Client: What is the target, and where is the site?

Consultant: It is a B3 domain-containing protein from Corchorus olitorius, possibly just one domain. The site spans several strands and neighboring loops and helices.

Client: Here are the sequences.

Target: MPENFRKCIEELGGIDINLVMHKVIYDTDLSKTHSRLSMTIKKFLNKFFSDDEERKFMRDKESKEVKLVEPCLRVSKVNMTSWLIGGSDAFVFNNQWNQIVVNNPDTLKTMAIFQIWSFWVPRQLEKPDLGFALIKVGDVPDKESDVKS

Starting binder: DNRIRRLLRALVRAAREGDERRVEAIKRELVRILHRATGIPEAELQITLAAAENIEDEGQFEQFYNPIMRAVERARNQ

Consultant: All structures and outcomes here are computational predictions, not measurements. Mutations are in the binder, and the residues they contact are the target's. The baseline is the best design so far.

Client: What about Gln46 to Tyr, Thr48 to Ile and Pro67 to Ala?

Consultant: Gln46 has no steady partner, Thr48 touches target Ile113, Val140 and Pro141, and Pro67 touches Val140 and Asp142. Predicted affinity is essentially unchanged, so the baseline stays. Ile48 loses Val140, while Ala67 trades Asp142 for Met111, perhaps an even exchange.

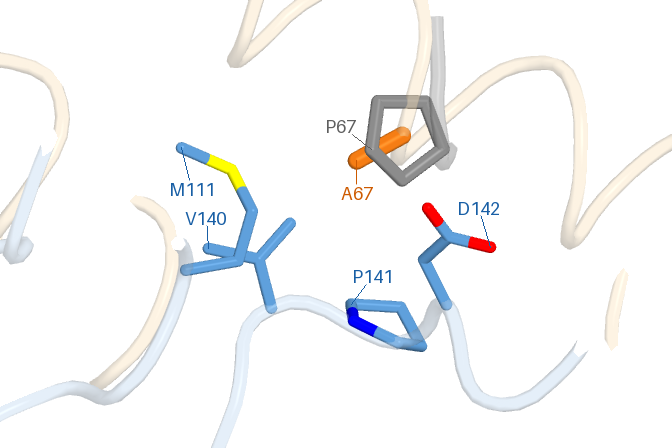
Pro67 to Ala near Met111, Val140 and Asp142, with the old side chain gray, the new orange and target residues blue. Dashes in these pictures mark polar contacts in a single prediction; some don't hold up in repeat predictions, and the text doesn't count them.

Client: Glu44 to Asp, Gln60 to Arg and Phe64 to Ile?

Consultant: Glu44 lacks stable contacts, Gln60 meets target Tyr26, and Phe64 covers Val24, Met111 and Val140. Predicted affinity falls, with no reliable pose. Isoleucine may be too small for that hydrophobic patch.

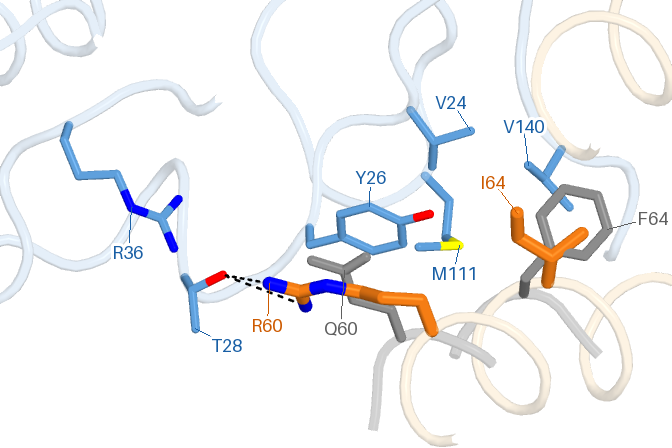
Phe64 to Ile and Gln60 to Arg near target Val24, Tyr26 and Val140.

Client: Ala50 to Asn, Glu56 to Tyr and Gln60 to Phe?

Consultant: Ala50 touches target His22, Glu56 hydrogen-bonds to Ser38 and Thr40, and Gln60 meets Tyr26. The predicted effect is negative, and placement is uncertain. Losing the carboxylate's hydrogen bonds could contribute.

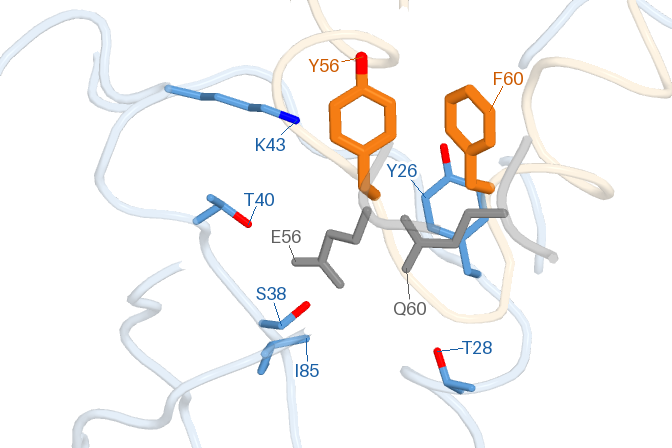
Glu56 to Tyr and Gln60 to Phe, overlaid on the earlier pose, near target Tyr26, Ser38 and Thr40.

Client: Gly39 to Phe, Ala50 to Val and Pro67 to Ser?

Consultant: Gly39 has no regular partner, Ala50 touches target His22, and Pro67 touches Val140 and Asp142. Predicted affinity rises, making this the baseline. Val50 keeps His22, and Ser67 hydrogen-bonds to Pro141's backbone. Unlike proline, serine can donate such a bond, which may help.

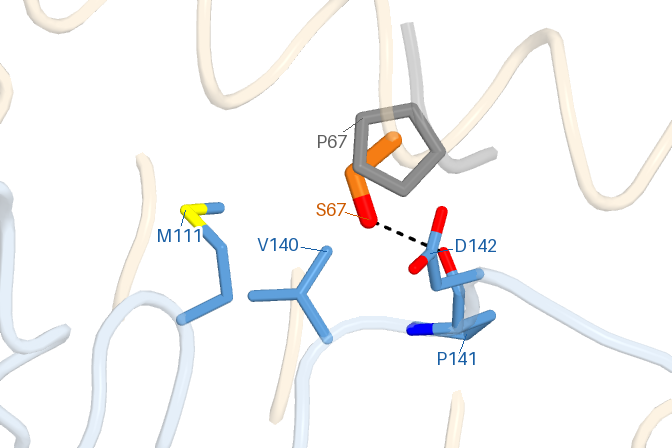
Pro67 to Ser beside target Val140, Pro141 and Asp142.

Client: Ile26 to Val, Glu53 to Ile and Arg74 to Ile?

Consultant: Ile26 makes no lasting contact, Glu53 touches target Lys43, and Arg74 lies against Lys143 and Glu144. Predicted affinity is higher, and all three carry forward. Ile53 bonds to Lys43 through its backbone, and Ile74 adds Val147. Binder Thr38 and Phe39 now engage Lys148, and Ile40 reaches Asp146, suggesting that the target's tail settles against the binder.

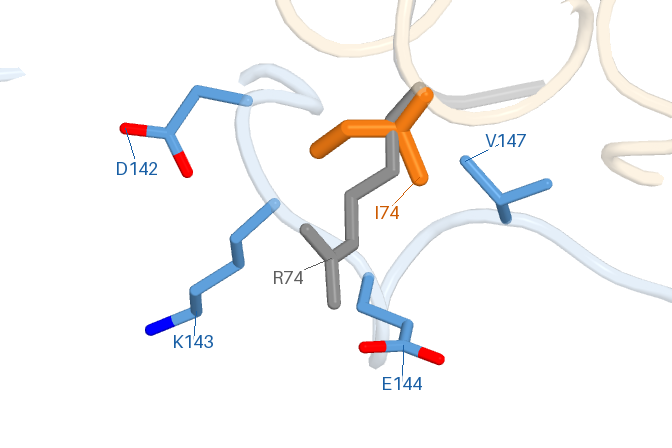
Arg74 to Ile beside target Lys143, Glu144 and Val147.

Client: Ile53 to Met, Ile55 to Val and Ile68 to Gln?

Consultant: Ile53 contacts target Lys43, Ile55 grazes Tyr26 and Lys43, and Ile68 rests on Val140 and Pro141. Predicted affinity falls sharply, without a dependable pose. A polar amide probably suits that nonpolar pair poorly.

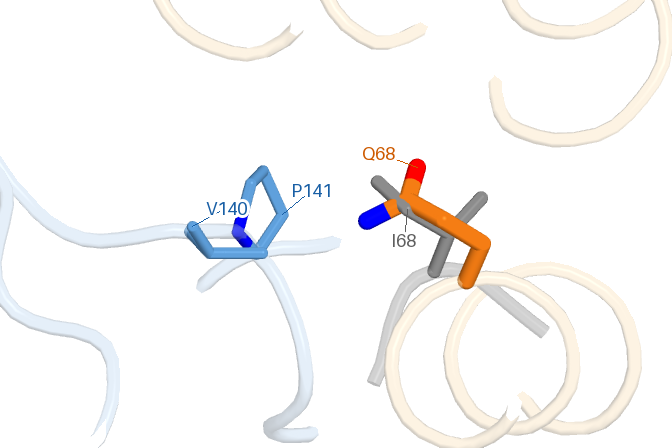
Ile68 to Gln beside target Val140 and Pro141.

Client: Asn54 to Arg, Ile68 to Met and Ile74 to Lys?

Consultant: Asn54 touches target Met21 and Lys43 and bonds to His22's backbone. Ile68 covers Val140 and Pro141, and Ile74 meets Lys143, Glu144 and Val147. The mutant scores far below the baseline. Met68 keeps its partners, but Arg54 bonds to Lys43's backbone instead, and Lys74 only brushes Lys143. The binder also loses Asp146 and Lys148, a plausible cost.

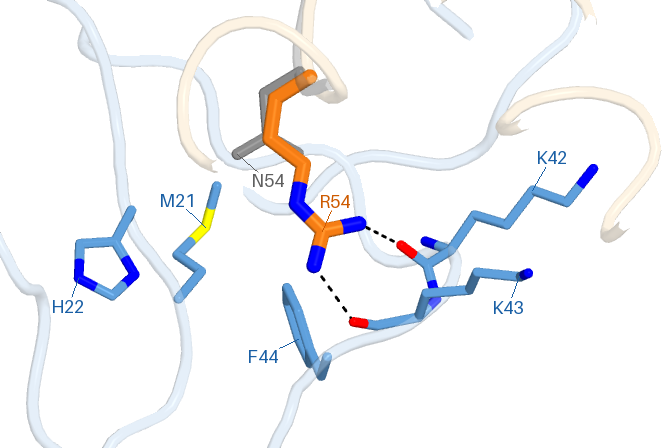
Asn54 to Arg near target Met21, His22 and Lys43.

Client: Thr38 to Asn, Ser67 to Ala and Ala71 to Met?

Consultant: Thr38 pairs backbones with target Lys148, Ser67 bonds to Pro141, and Ala71 sits against that proline. The predicted effect is strongly negative, leaving no trustworthy pose. Alanine at 67 was tolerated earlier, so crowding by Met71 is a reasonable suspect.

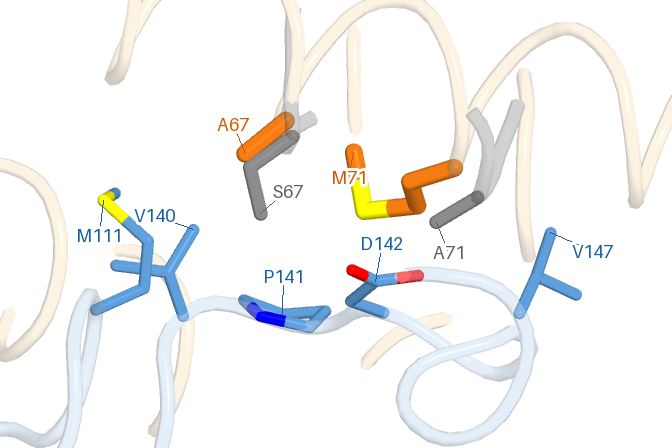
Ser67 to Ala and Ala71 to Met around target Pro141.

Client: Ile40 to Met, Phe64 to Ile and Ala75 to Val?

Consultant: Ile40 touches target Pro141 and Asp146, Phe64 covers Met111 and Val140, and Ala75 meets Val147. Predicted affinity is much lower. Met40 and Val75 retain their partners, but Ile64 abandons its own for Tyr26, possibly leaving the hydrophobic patch underfilled.

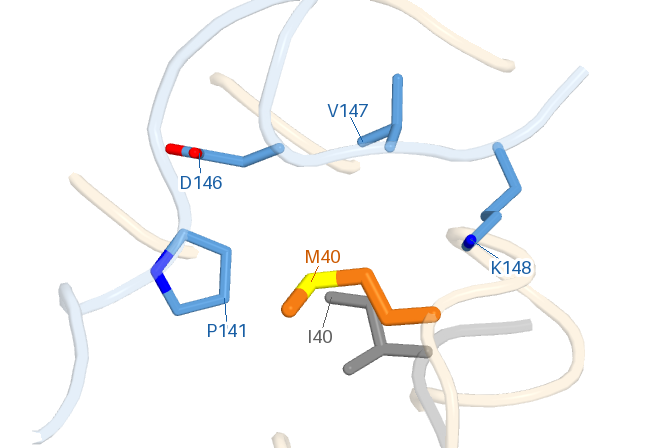
Ile40 to Met near target Pro141 and Asp146.

Client: Gln63 to Glu, Ile68 to Leu and Ile74 to Arg?

Consultant: Gln63 touches target Tyr26 and hydrogen-bonds to Asp27. Ile68 covers Val140 and Pro141, and Ile74 meets Lys143, Glu144 and Val147. Predicted affinity falls. Leu68 keeps its contacts, but Glu63 puts like charge beside Asp27. Arg74 forms a salt bridge with Asp146, apparently too little to offset this and the loss of Val147 and Lys148.

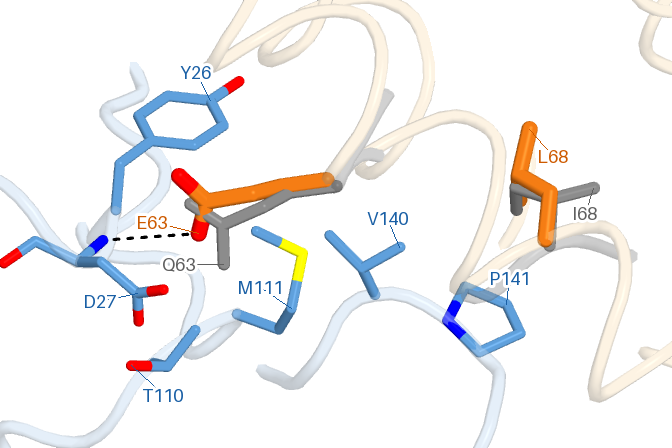
Gln63 to Glu and Ile68 to Leu near target Asp27, Val140 and Pro141.

Client: Gln63 to Ser, Phe64 to Ile and Ile68 to Val?

Consultant: Gln63 engages target Tyr26 and Asp27, Phe64 covers Met111 and Val140, and Ile68 touches Val140 and Pro141. This scores below the baseline. Ser63 loses Asp27, Ile64 loses Val140, and Val68 hardly reaches its partners. The smaller side chains probably loosen the fit.

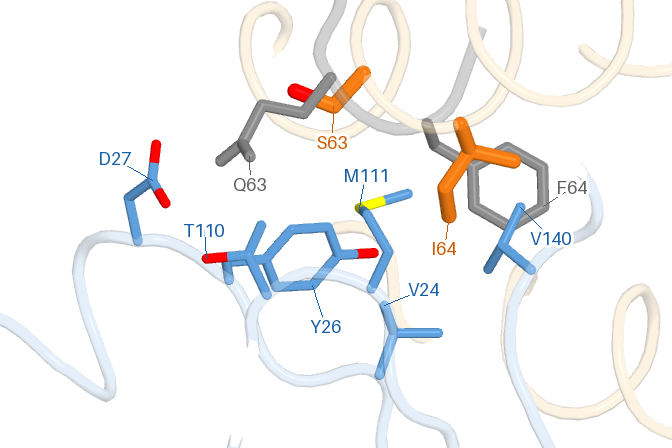
Phe64 to Ile and Gln63 to Ser near target Asp27, Met111 and Val140.

Client: Asn54 to Ser, Gln63 to Leu and Phe64 to Tyr?

Consultant: Asn54 bonds to target His22, Gln63 bonds to Asp27, and Phe64 covers Met111 and Val140. Predicted affinity is lower. Ser54 shifts its bond to Val24's backbone, Leu63 keeps only Tyr26, and Tyr64 swaps Met111 for Val24. Both amides may provide useful anchoring.

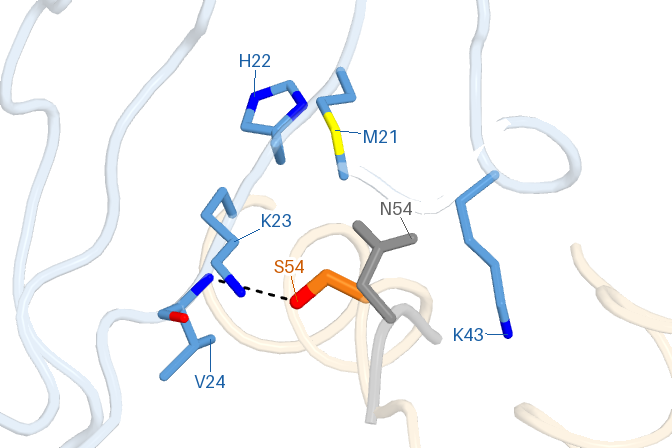
Asn54 to Ser beside target His22, Lys23 and Val24.

Client: Pro41 to Val, Val50 to Leu and Ala71 to Tyr?

Consultant: These touch target Lys148, His22 and Pro141, respectively. Predicted affinity falls steeply, and no convincing pose emerges. Position 71 may again lack room for a large side chain.

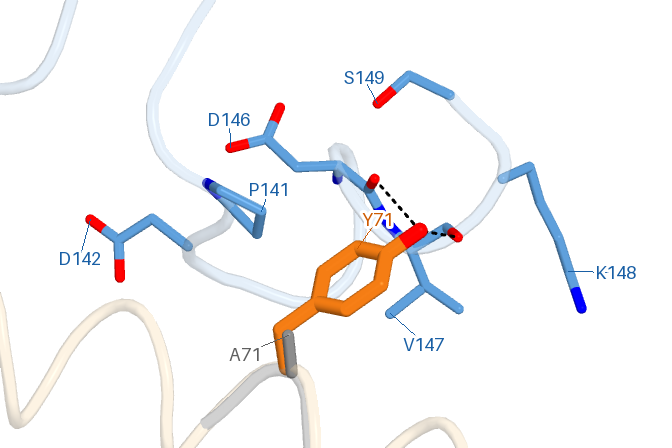
Ala71 to Tyr near target Pro141, Asp146 and Val147.

Client: Ile53 to Val, Asn54 to Gln and Gln60 to Tyr?

Consultant: Ile53 contacts target Lys43, Asn54 bonds to His22, and Gln60 meets Tyr26. The mutant scores far below the baseline. Tyr60 gains a bond to Thr28, but Val53 stops packing against Lys43, and Gln54 redirects its bond there. Binder Glu56 also loses Ser38 and Ile85. Asparagine's exact reach may matter.

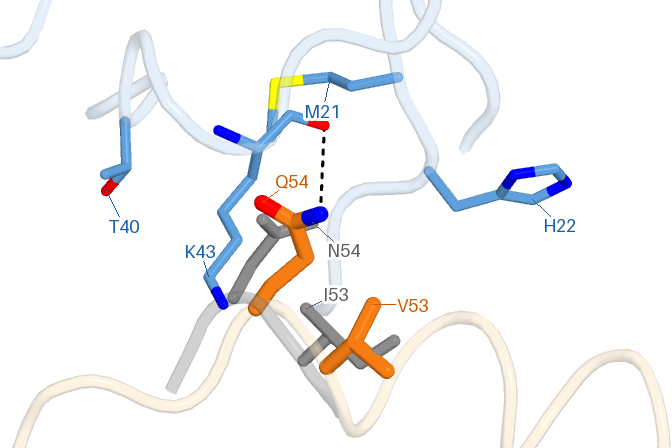
Asn54 to Gln and Ile53 to Val near target His22 and Lys43.

Client: Ala51 to Lys and Arg70 to Lys?

Consultant: Ala51 nestles against target His22, and Arg70 forms a salt bridge with Asp142. The predicted effect is very negative, with the pose unresolved. Lys70 preserves the charge, so bulk and charge at 51 seem the likelier problem.

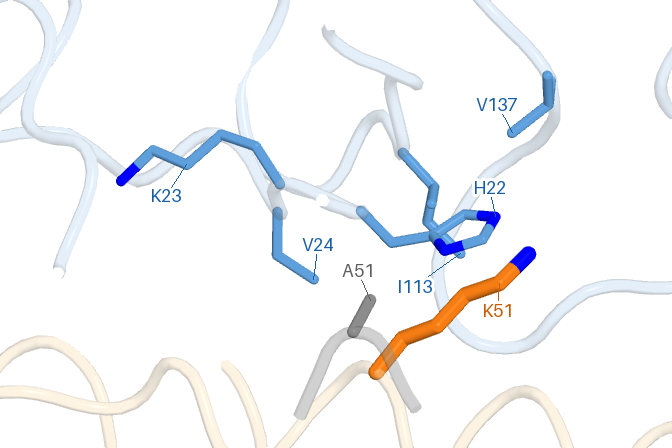
Ala51 to Lys near target His22, Val24 and Ile113.

Client: Glu20 to Ile and Thr48 to Val?

Consultant: Glu20 has no consistent partner, while Thr48 touches target Ile113 and Val140. Predicted affinity is much higher, giving a new baseline. Val48 meets Ile113 and Pro141, and replacing a hydroxyl with a methyl plausibly suits this nonpolar spot. Isoleucine here brought no gain in the earlier mutant, so size may matter too. Ile20 has no steady contact but could contribute indirectly.

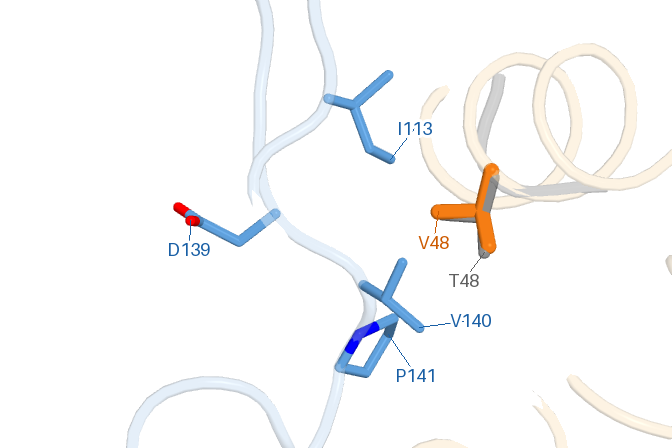
Thr48 to Val near target Ile113, Val140 and Pro141.

Client: Ile40 to Met, Ser67 to Glu and Arg70 to Asp?

Consultant: Ile40 touches target Pro141 and Asp146, Ser67 bonds to Pro141, and Arg70 pairs with Asp142. Predicted affinity falls heavily, without a credible pose. The new acids probably repel Asp142.

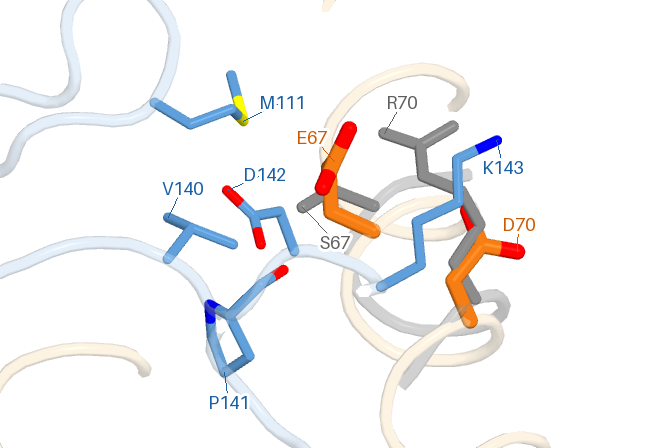
Ser67 to Glu and Arg70 to Asp near target Pro141 and Asp142.

Client: Gln60 to Glu, Gln63 to His and Ala75 to Lys?

Consultant: Gln60 meets target Tyr26, Gln63 bonds to Asp27 and Thr110 while touching Tyr26 and Met111, and Ala75 skims Val147. Predicted affinity is far lower. Glu60 keeps Tyr26 and Lys75 bonds to Lys148's backbone, but His63 retains only Met111. Losing glutamine's hydrogen bonds likely outweighs the gain.

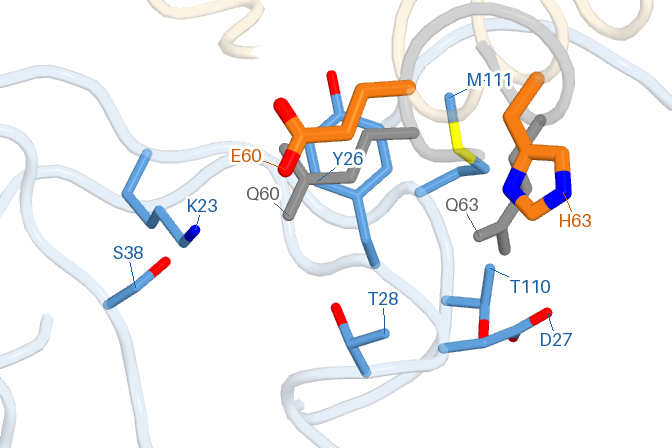
Gln63 to His and Gln60 to Glu near target Tyr26, Asp27 and Thr110.

Client: Which design is best overall?

Consultant: The baseline carrying Ile20, Val26, Phe39, Val48, Val50, Ile53, Ser67 and Ile74. Its predicted affinity is far higher than the start's, and its modelled interface is confident.

Final binder: DNRIRRLLRALVRAAREGDIRRVEAVKRELVRILHRATFIPEAELQIVLVAAINIEDEGQFEQFYNSIMRAVEIARNQ

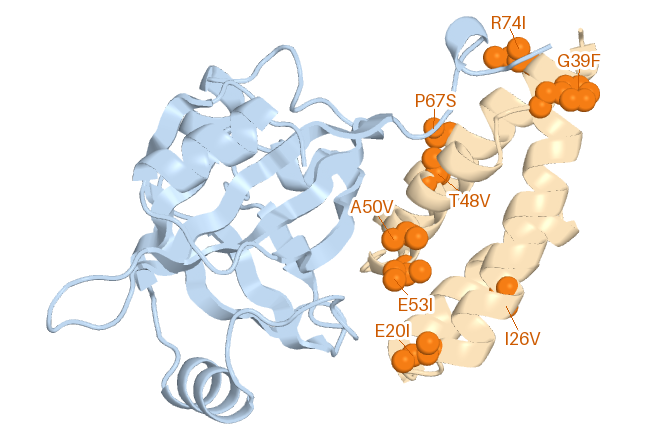
The final complex, with the target pale blue, the binder pale orange and mutated side chains as orange spheres.

Client: What does this target want from a binder?

Consultant: Mutations came in groups, so individual roles are inferred. The predictions favor hydrophobic binder residues over target Ile113, Met111, Val140 and Pro141: compact Val48, aromatic Phe64 and branched Ile68. Ile74 meets target Val147, while binder residues 38 to 41 hold the tail.

Around these, they favor binder Asn54 bonding to His22, Glu56 to Ser38 and Thr40, Gln63 to Asp27 and Thr110, Ser67 to Pro141, and Arg70 pairing with Asp142. They disfavor bulk at binder positions 51 and 71, smaller residues at 64 and 68, long positive side chains at 74, and acids facing target Asp27 or Asp142.